User: The target is a DUF2442 domain-containing protein from Gammaproteobacteria.

Target sequence: MPTPIKWRVNAVEVVGHLSLLVTFNDGTQGRVTIAPQWLTGVFADLQQPDMFKAVFVEHGAVTWENGLDLDPKSMYDAIAAHGHYNIV

Starting minibinder: QNSAYPFIGPRMVKLFYEWFKERGENKELAELLRKVPEGWDRGEGPSSQMKRLFRSNPELRREFEEFLEALQ

Folding the sequences together gives this model.
């Protein structure tokens, strides 16, 4: 039986402006924020609340329909070490 | 940090692969990208895999930056 991948995301919830609460397969949980400077070009739509709220989990990662997703291992490592992940 | 690595998850890798395959004539690099998802079931993270590929293949990093601009 393969070892479960602990850094796969299994739940995501919007908890504020450009802010998410992310839960991983091993129960680790933490807040993730995205600095607005990243939300330009094709990603600019995520500054619209309705677009940001349309977040979901795909392939164990926080994902949006426009092609943006977040690397789950980087997020897991930061949350496990510091309790949060600020993408600045 | 001025890199896009936080935004290189599984979907981004797949989208970049499709874009690179269609535009590029470098079949060897396209094959390397095609195999990236095989590592996810072994616990490799997409962002760290892409960091390794870009370090070994600087032209792939330039193509990724062009791909991000093309997503506009």
């Amino acid at each position: 039986m393969p070892t479960p991948i602990k850094w796969r995301v299994n739940a995501v919830e919007v908890v504020g402006h450009l802010s998410l609460l992310v839960t991983f397969n091993d129960g680790t949980q933490g807040r993730v924020t995205i600095a607005p400077q990243w939300l330009t070009g094709v990603f600019a739509d995520l500054q619209q609340p309705d677009m940001f709220k349309a977040v979901f989990v795909e392939h164990g990662a926080v994902t949006w329909e426009n092609g943006l997703d977040l690397d789950p291992k980087s997020m897991y490592d930061a949350i496990a070490a510091h309790g949060h992940y600020n993408i600045v | 940090q001025n890199s896009a690595y936080p935004f290189i998850g599984p979907r981004m890798v797949k989208l970049f692969y499709e874009w690179f395959k269609e535009r590029g004539e470098n079949k060897e690099l396209a094959e390397l990208l095609r195999k990236v998802p095989e590592g996810w079931d072994r616990g490799e993270g997409p962002s760290s895999q892409m960091k390794r590929l870009f370090r070994s293949n600087p032209e792939l990093r330039r193509e990724f930056e062009e791909f991000l601009e093309a997503l506009q």

All structures and binding outcomes here are computed predictions, not measurements.

What does Gly9→Tyr in the binder do in the first round?

Expert: It is predicted to diminish binding sharply. Gly9, in the loop just before helix 1, hydrogen-bonds through its backbone to target Asp69. With tyrosine, no reliable bound arrangement emerges, which suggests that a large ring does not fit so close to the target. The starting sequence remains the working design.

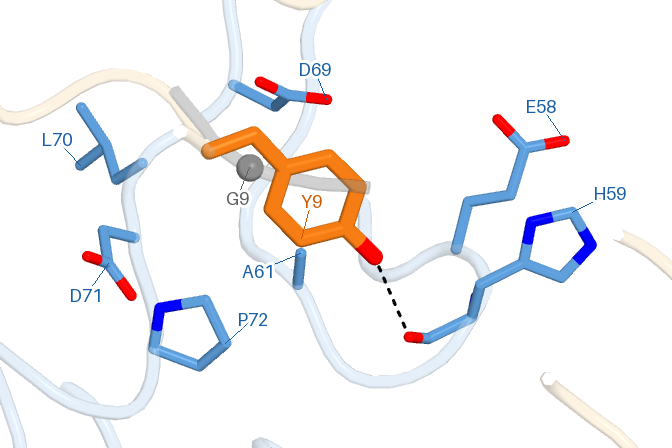
Gly9→Tyr near target Asp69, Leu70 and Asp71, with the old residue gray, the new one orange and target residues blue. Dashes in these pictures mark polar contacts in a single prediction; the text goes by what most predictions agree on, which may be fewer bonds.

User: What about Pro6→Lys, in the same loop?

Expert: Predicted binding is reduced, so proline stays. Pro6 rests against target Ile87 and shares a backbone hydrogen bond with target Asp71. Lysine trades both for contact with the target's Trp38 and a bond to its Val88 backbone, while binder Leu15 and Pro46 lose their packing. The long, flexible side chain may hold the loop less well.

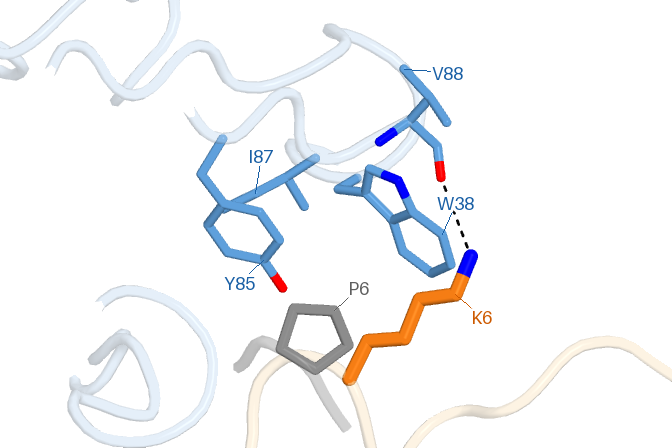
Pro6→Lys beside target Trp38, Ile87 and Val88.

User: How does Ser56→Glu in helix 3 fare?

Expert: It is computed to be favorable and joins the working design. Neither side chain keeps a contact with the target. Binder Ala4 newly meets target Phe43, but the contacts do not explain how the substitution helps.

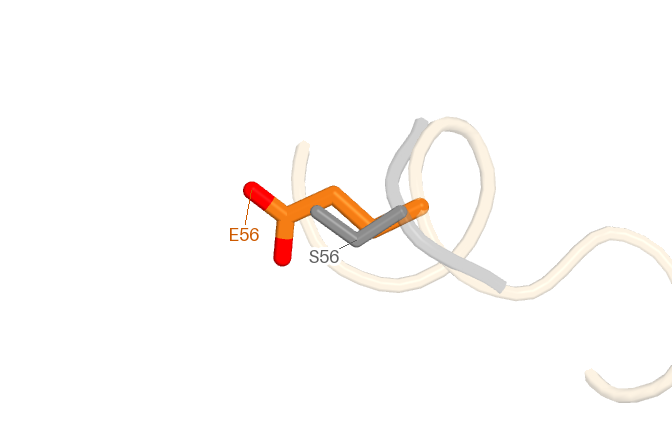
Ser56→Glu, with no target residue near enough to draw.

User: And Ser3→Ala, Pro6→Ala and Ser48→Glu together?

Expert: Predicted binding is essentially unchanged, and none is kept. Ala3 leans on target Trp38, which serine only grazes, and position 48 in helix 3 stays out of contact. Ala6 preserves proline's contacts with target Asp71 and Ile87, suggesting that a small replacement is tolerated. Some contacts elsewhere drop away, including binder Met12 against target Leu68.

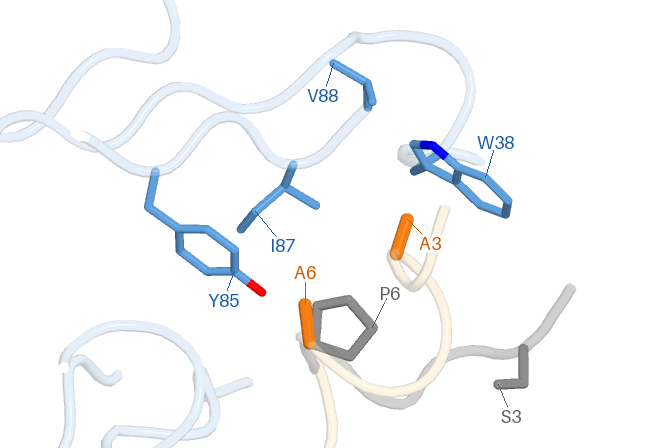
Pro6→Ala and Ser3→Ala with target Trp38, Tyr85 and Ile87.

User: What comes of Ser3→Asp, Leu15→Val and Arg42→Met?

Expert: The set is strongly disfavored by the calculation and is dropped. In helix 1, Leu15 lies against target Gly67, which the shorter valine fails to reach. Met42 in helix 2 loses arginine's faint touch on target Ile5, while Asp3, like serine, only skims target Trp38. Binder Ala4 and Met12 also lose packing. Shortening residue 15 may contribute, but its effect is not isolated.

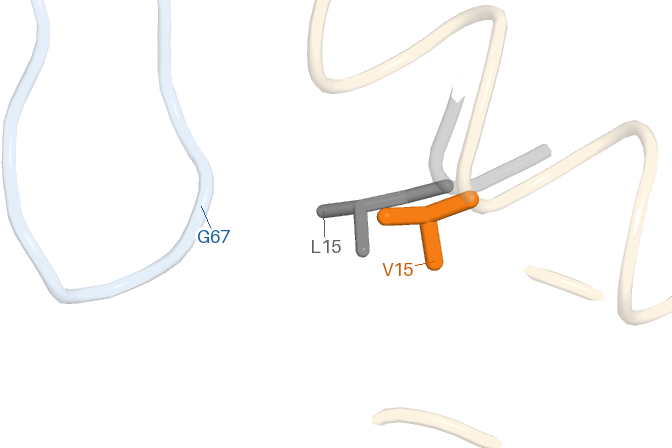
Leu15→Val next to target Gly67.

User: What does Pro6→His do?

Expert: This variant is predicted to bind much worse, so Pro6 remains. Histidine retains the contacts with target Asp71 and Ile87, and adds packing and a hydrogen bond with target Tyr85. Elsewhere, binder Lys14 gains contact with target His59, but binder Ala4 and Phe7 leave target Phe43, and binder Met12 leaves target Leu68. Taken with lysine and alanine, this suggests that larger side chains here disturb the surrounding fit.

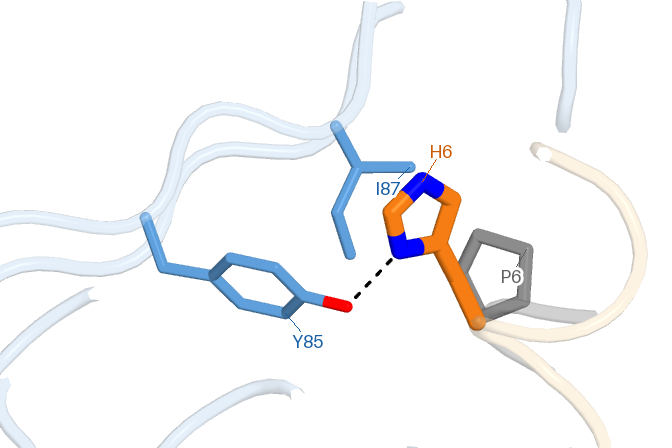
Pro6→His alongside target Tyr85 and Ile87.

User: How about Pro10→Thr, Gly43→Phe and Leu71→Gly?

Expert: Predicted binding is greatly reduced, and the working design stands. Pro10, at the start of helix 1, nestles against target His59, Ala61 and Pro72. The loop residue Gly43 bonds through its backbone to target Trp7, and Leu71 in helix 4 covers target Val42. The variant cannot be placed reliably on the target, so lost packing, added bulk and altered backbone flexibility all remain possible causes.

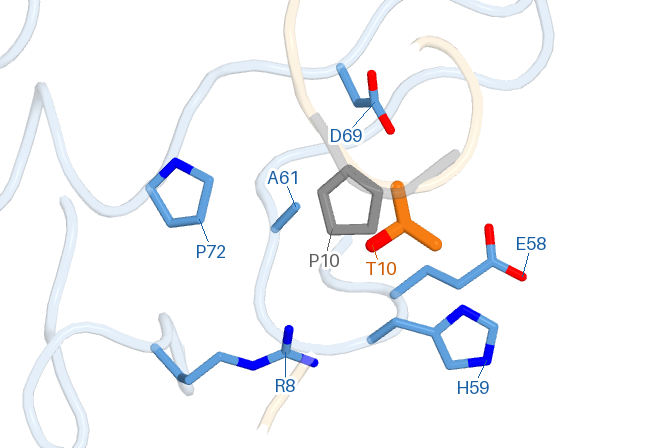
Pro10→Thr among target His59, Ala61 and Pro72.

User: What happens with Gln1→Ser, Leu15→Gln and Trp40→Tyr?

Expert: Together they are predicted to boost binding greatly, and all enter the working design. Gln15 keeps leucine's packing against target Gly67 and adds a hydrogen bond to its backbone, so a long polar side chain appears to suit this spot. In helix 2, Tyr40 settles against target Trp7, whereas the bulkier tryptophan only brushes target Ile5, Trp7 and Arg8. Position 1 has no lasting contact either way. Binder Pro46 gains packing with target Trp7 and Asp71, while binder Gly43 and Ser47 lose their backbone bonds to those residues. No single substitution can take the credit.

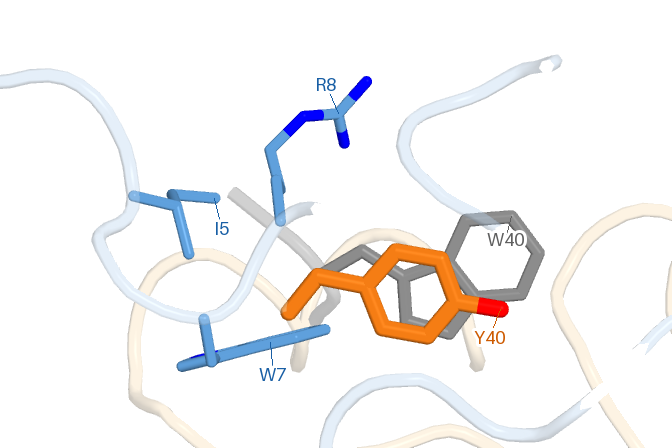
Trp40→Tyr facing target Ile5, Trp7 and Arg8.

User: And Ser3→Ala on its own?

Expert: Predicted binding is about the same, and serine stays. Ser3 now sits against target Trp38. Alanine gives that up, and binder Leu68 parts from target Val42, so neither contact seems crucial.

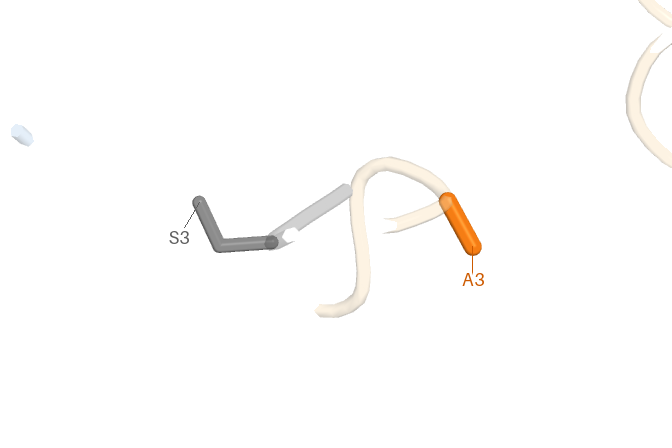
Ser3→Ala, with the old binder overlaid on the new pose and no target residue close enough to show.

User: What about Gly45→Ser, in the loop before helix 3?

Expert: It is computed to be neutral and is not kept. Serine turns glycine's glancing approach to target Trp7 and Lys73 into packing, and binder Tyr40 gains contacts with target Arg8 and His59. However, binder Pro10 and Pro46 lose some packing, which may offset the gains.

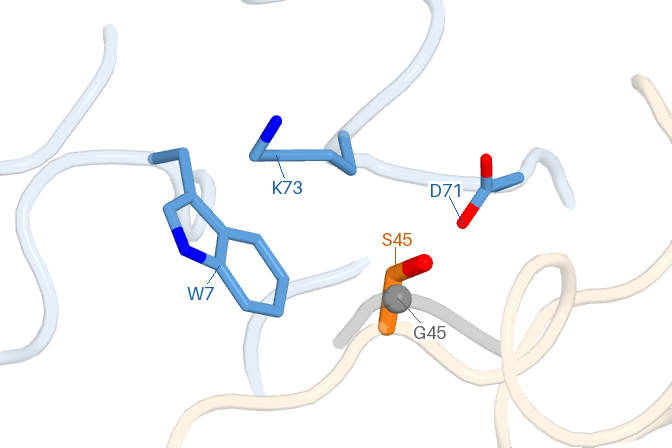
Gly45→Ser near target Trp7, Asp71 and Lys73.

User: How does the round with Ala4→Leu, Pro37→Leu and Ser47→Ala go?

Expert: Predicted binding is improved, and all three are carried forward. In the opening loop, Ala4 hardly reaches target Trp38, while leucine lies against both that ring and target Phe43, a plausible hydrophobic match. Position 37 in helix 2 remains out of contact, and Ala47 in helix 3 keeps serine's packing with target Asp71. Binder Tyr40 gains hydrogen bonds with target Arg8 and His59, although binder Phe7 and Pro10 shed some contacts. Leu4 offers the most direct explanation, but it is never tested alone.

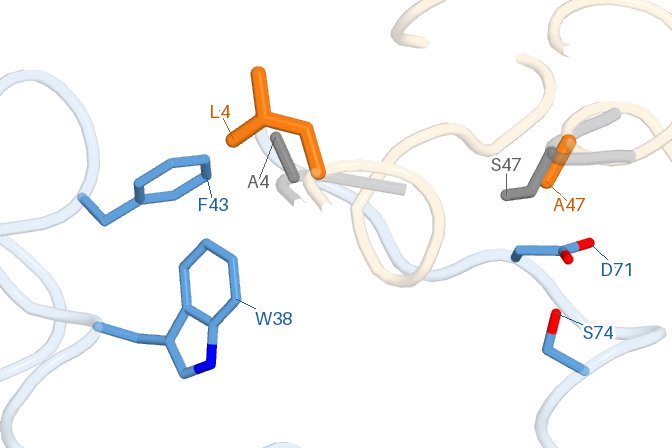
Ser47→Ala and Ala4→Leu with target Asp71, Trp38 and Phe43.

User: What follows from Pro6→Ala, Arg11→Asn and Gly45→Ser?

Expert: The combination is computed to be unfavorable and is set aside. Arg11 in helix 1 forms a salt bridge with target Glu58. Neutral asparagine instead hydrogen-bonds to that residue's backbone and to target Thr63. Ala6 keeps proline's contacts and Ser45 meets target Lys73, while binder Pro46 slips off target Asp71 and Pro72. Since Ala6 and Ser45 appear in earlier neutral rounds, the lost charge pair is the likeliest cause, though unproven.

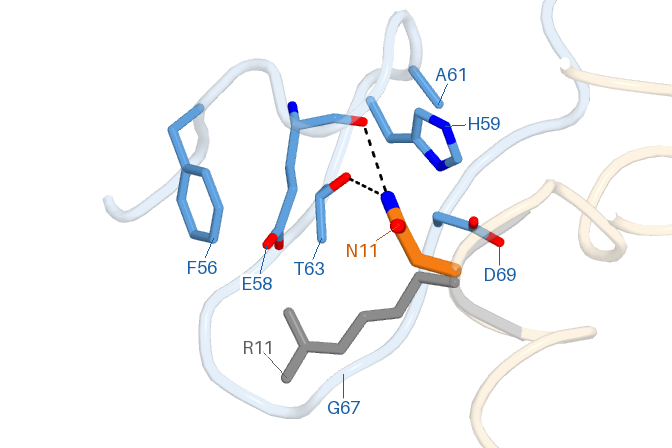
Arg11→Asn among target Glu58, Thr63 and Asp69.

User: What is the effect of Ser3→Tyr?

Expert: Predicted binding barely moves, so the working design is unchanged. Serine now only grazes target Trp38, whereas tyrosine lies against target Trp38 and Phe43. Binder Phe7 loses target Trp38 and picks up target Leu39, so the packing may simply be redistributed.

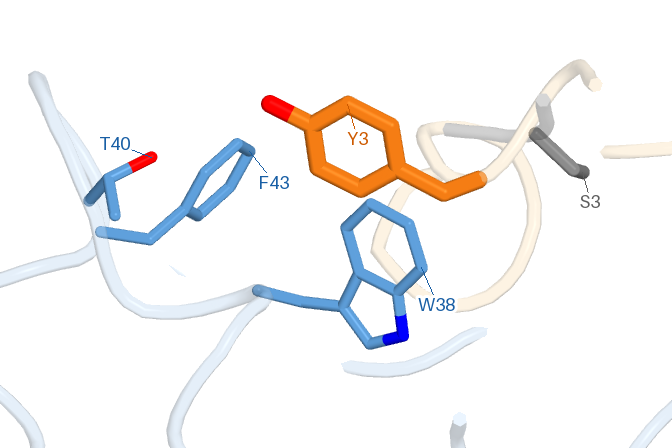
Ser3→Tyr beside target Trp38, Thr40 and Phe43.

User: And Ser3→Ile?

Expert: The calculation shows no clear preference, and serine is retained. Isoleucine finds no stable partner in place of serine's light touch on target Trp38, and binder Phe7 again loses that ring. Position 3 seems to accept quite different side chains.

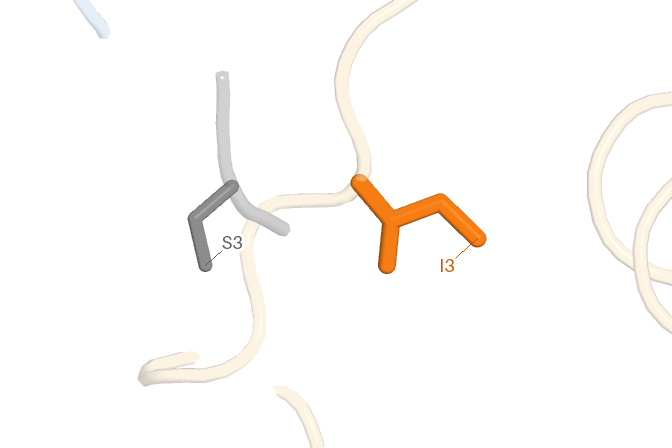
Ser3→Ile, with the old binder superimposed on the new pose and no target residue within drawing range.

User: How do Ser1→Val, Tyr40→Arg and Ala47→Pro fare?

Expert: The variant is predicted to bind far worse and is discarded. In the working design, Tyr40 sits among target Trp7, Arg8, His59 and Pro72 and hydrogen-bonds to the backbone of target His59 and Gly60. Ser1 now rests on target Trp38, and Ala47 on target Asp71. After the substitutions, no dependable complex is predicted. Arginine may be repelled by target Arg8, and proline may strain helix 3, but neither effect is isolated.

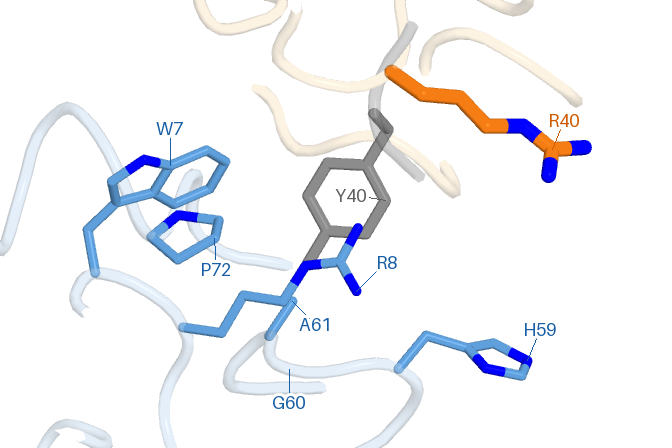
Tyr40→Arg among target Trp7, Arg8, His59 and Pro72.

User: What do Phe7→Leu, Ile8→Val and Gly9→Ser do?

Expert: They are predicted to diminish binding severely and are not adopted. From the opening loop, Phe7 spans a hydrophobic patch of target Trp38, Phe43, Leu70 and Ile87, of which leucine reaches only Trp38. Position 8 makes marginal contact before and after. Ser9 adds hydrogen bonding and packing along target Asp69 to Asp71, yet binder Gln15, Tyr40 and Pro46 each give up a contact. Losing the ring probably matters, and serine may also displace the loop, but this round cannot separate them.

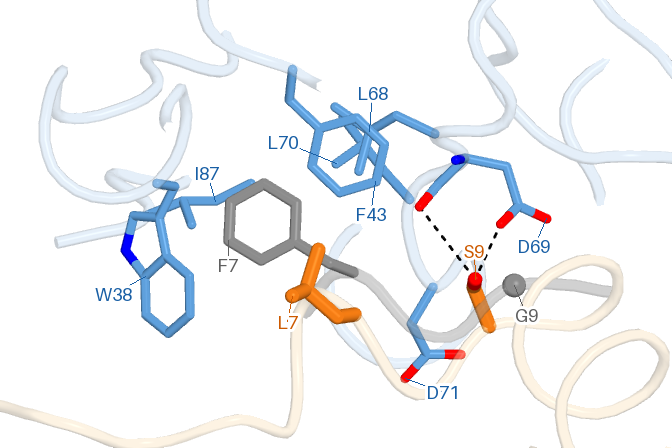
Phe7→Leu and Gly9→Ser with target Trp38, Phe43, Asp69, Leu70 and Ile87.

User: What about Gly9→Tyr, Gly45→Phe and Gln72→Met?

Expert: The set is computed to be highly unfavorable, and none is kept. Beforehand, Gly9 bonds to target Asp69, Gly45 skims target Trp7 and Lys73, and the terminal Gln72 lies against target Val42. The variant has no trustworthy placement on the target. Tyr9 alone has the same effect in the first round, so it could account for this result, leaving the roles of the other two unknown.

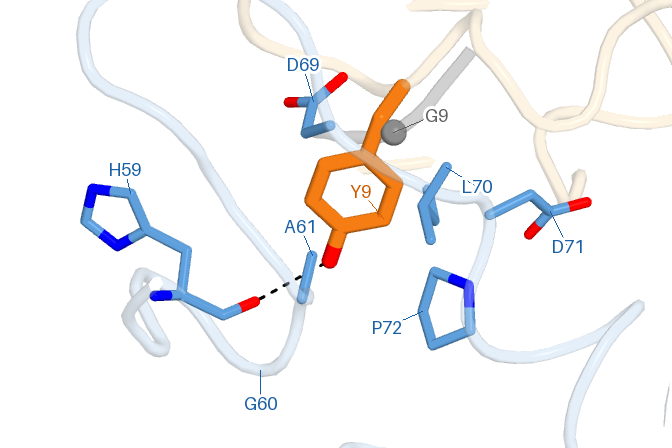
Gly9→Tyr beside target Asp69, Leu70, Asp71 and Pro72.

User: Which design comes out best overall, and what does this target want from a binder?

Expert: The best carries Gln1→Ser, Ala4→Leu, Leu15→Gln, Pro37→Leu, Trp40→Tyr, Ser47→Ala and Ser56→Glu. It is predicted to bind far better than the starting design, with a confidently modelled interface.

Final sequence: SNSLYPFIGPRMVKQFYEWFKERGENKELAELLRKVLEGYDRGEGPASQMKRLFRENPELRREFEEFLEALQ

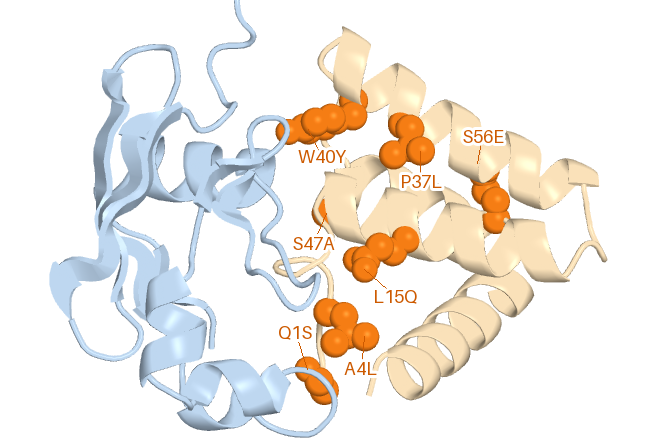
The whole final complex, with the target pale blue, the binder pale orange and side chains that differ from the start as orange spheres.

The predictions favor an opening loop that fits closely against the target. That means leucine at binder position 4 and an aromatic ring at 7 for the hydrophobic patch around target Trp38 and Phe43, a compact proline or alanine at 6, and glycine at 9, with backbone hydrogen bonds to target Asp69 and Asp71. In the helices, they favor arginine at 11 to pair with target Glu58, glutamine at 15 to reach the backbone of target Gly67, and tyrosine at 40 among target Trp7, Arg8 and His59. Several of these preferences are inferred from grouped substitutions. Glutamate at 56 is favored on its own, despite making no steady contact.

The calculations argue most directly against tyrosine at binder position 9 and lysine or histidine at 6. Less directly, they discourage losing the ring at 7, removing the charge at 11, shortening the side chain at 15 or placing a positive charge at 40. Extra contacts at one position do not ensure better predicted binding when others are lost nearby.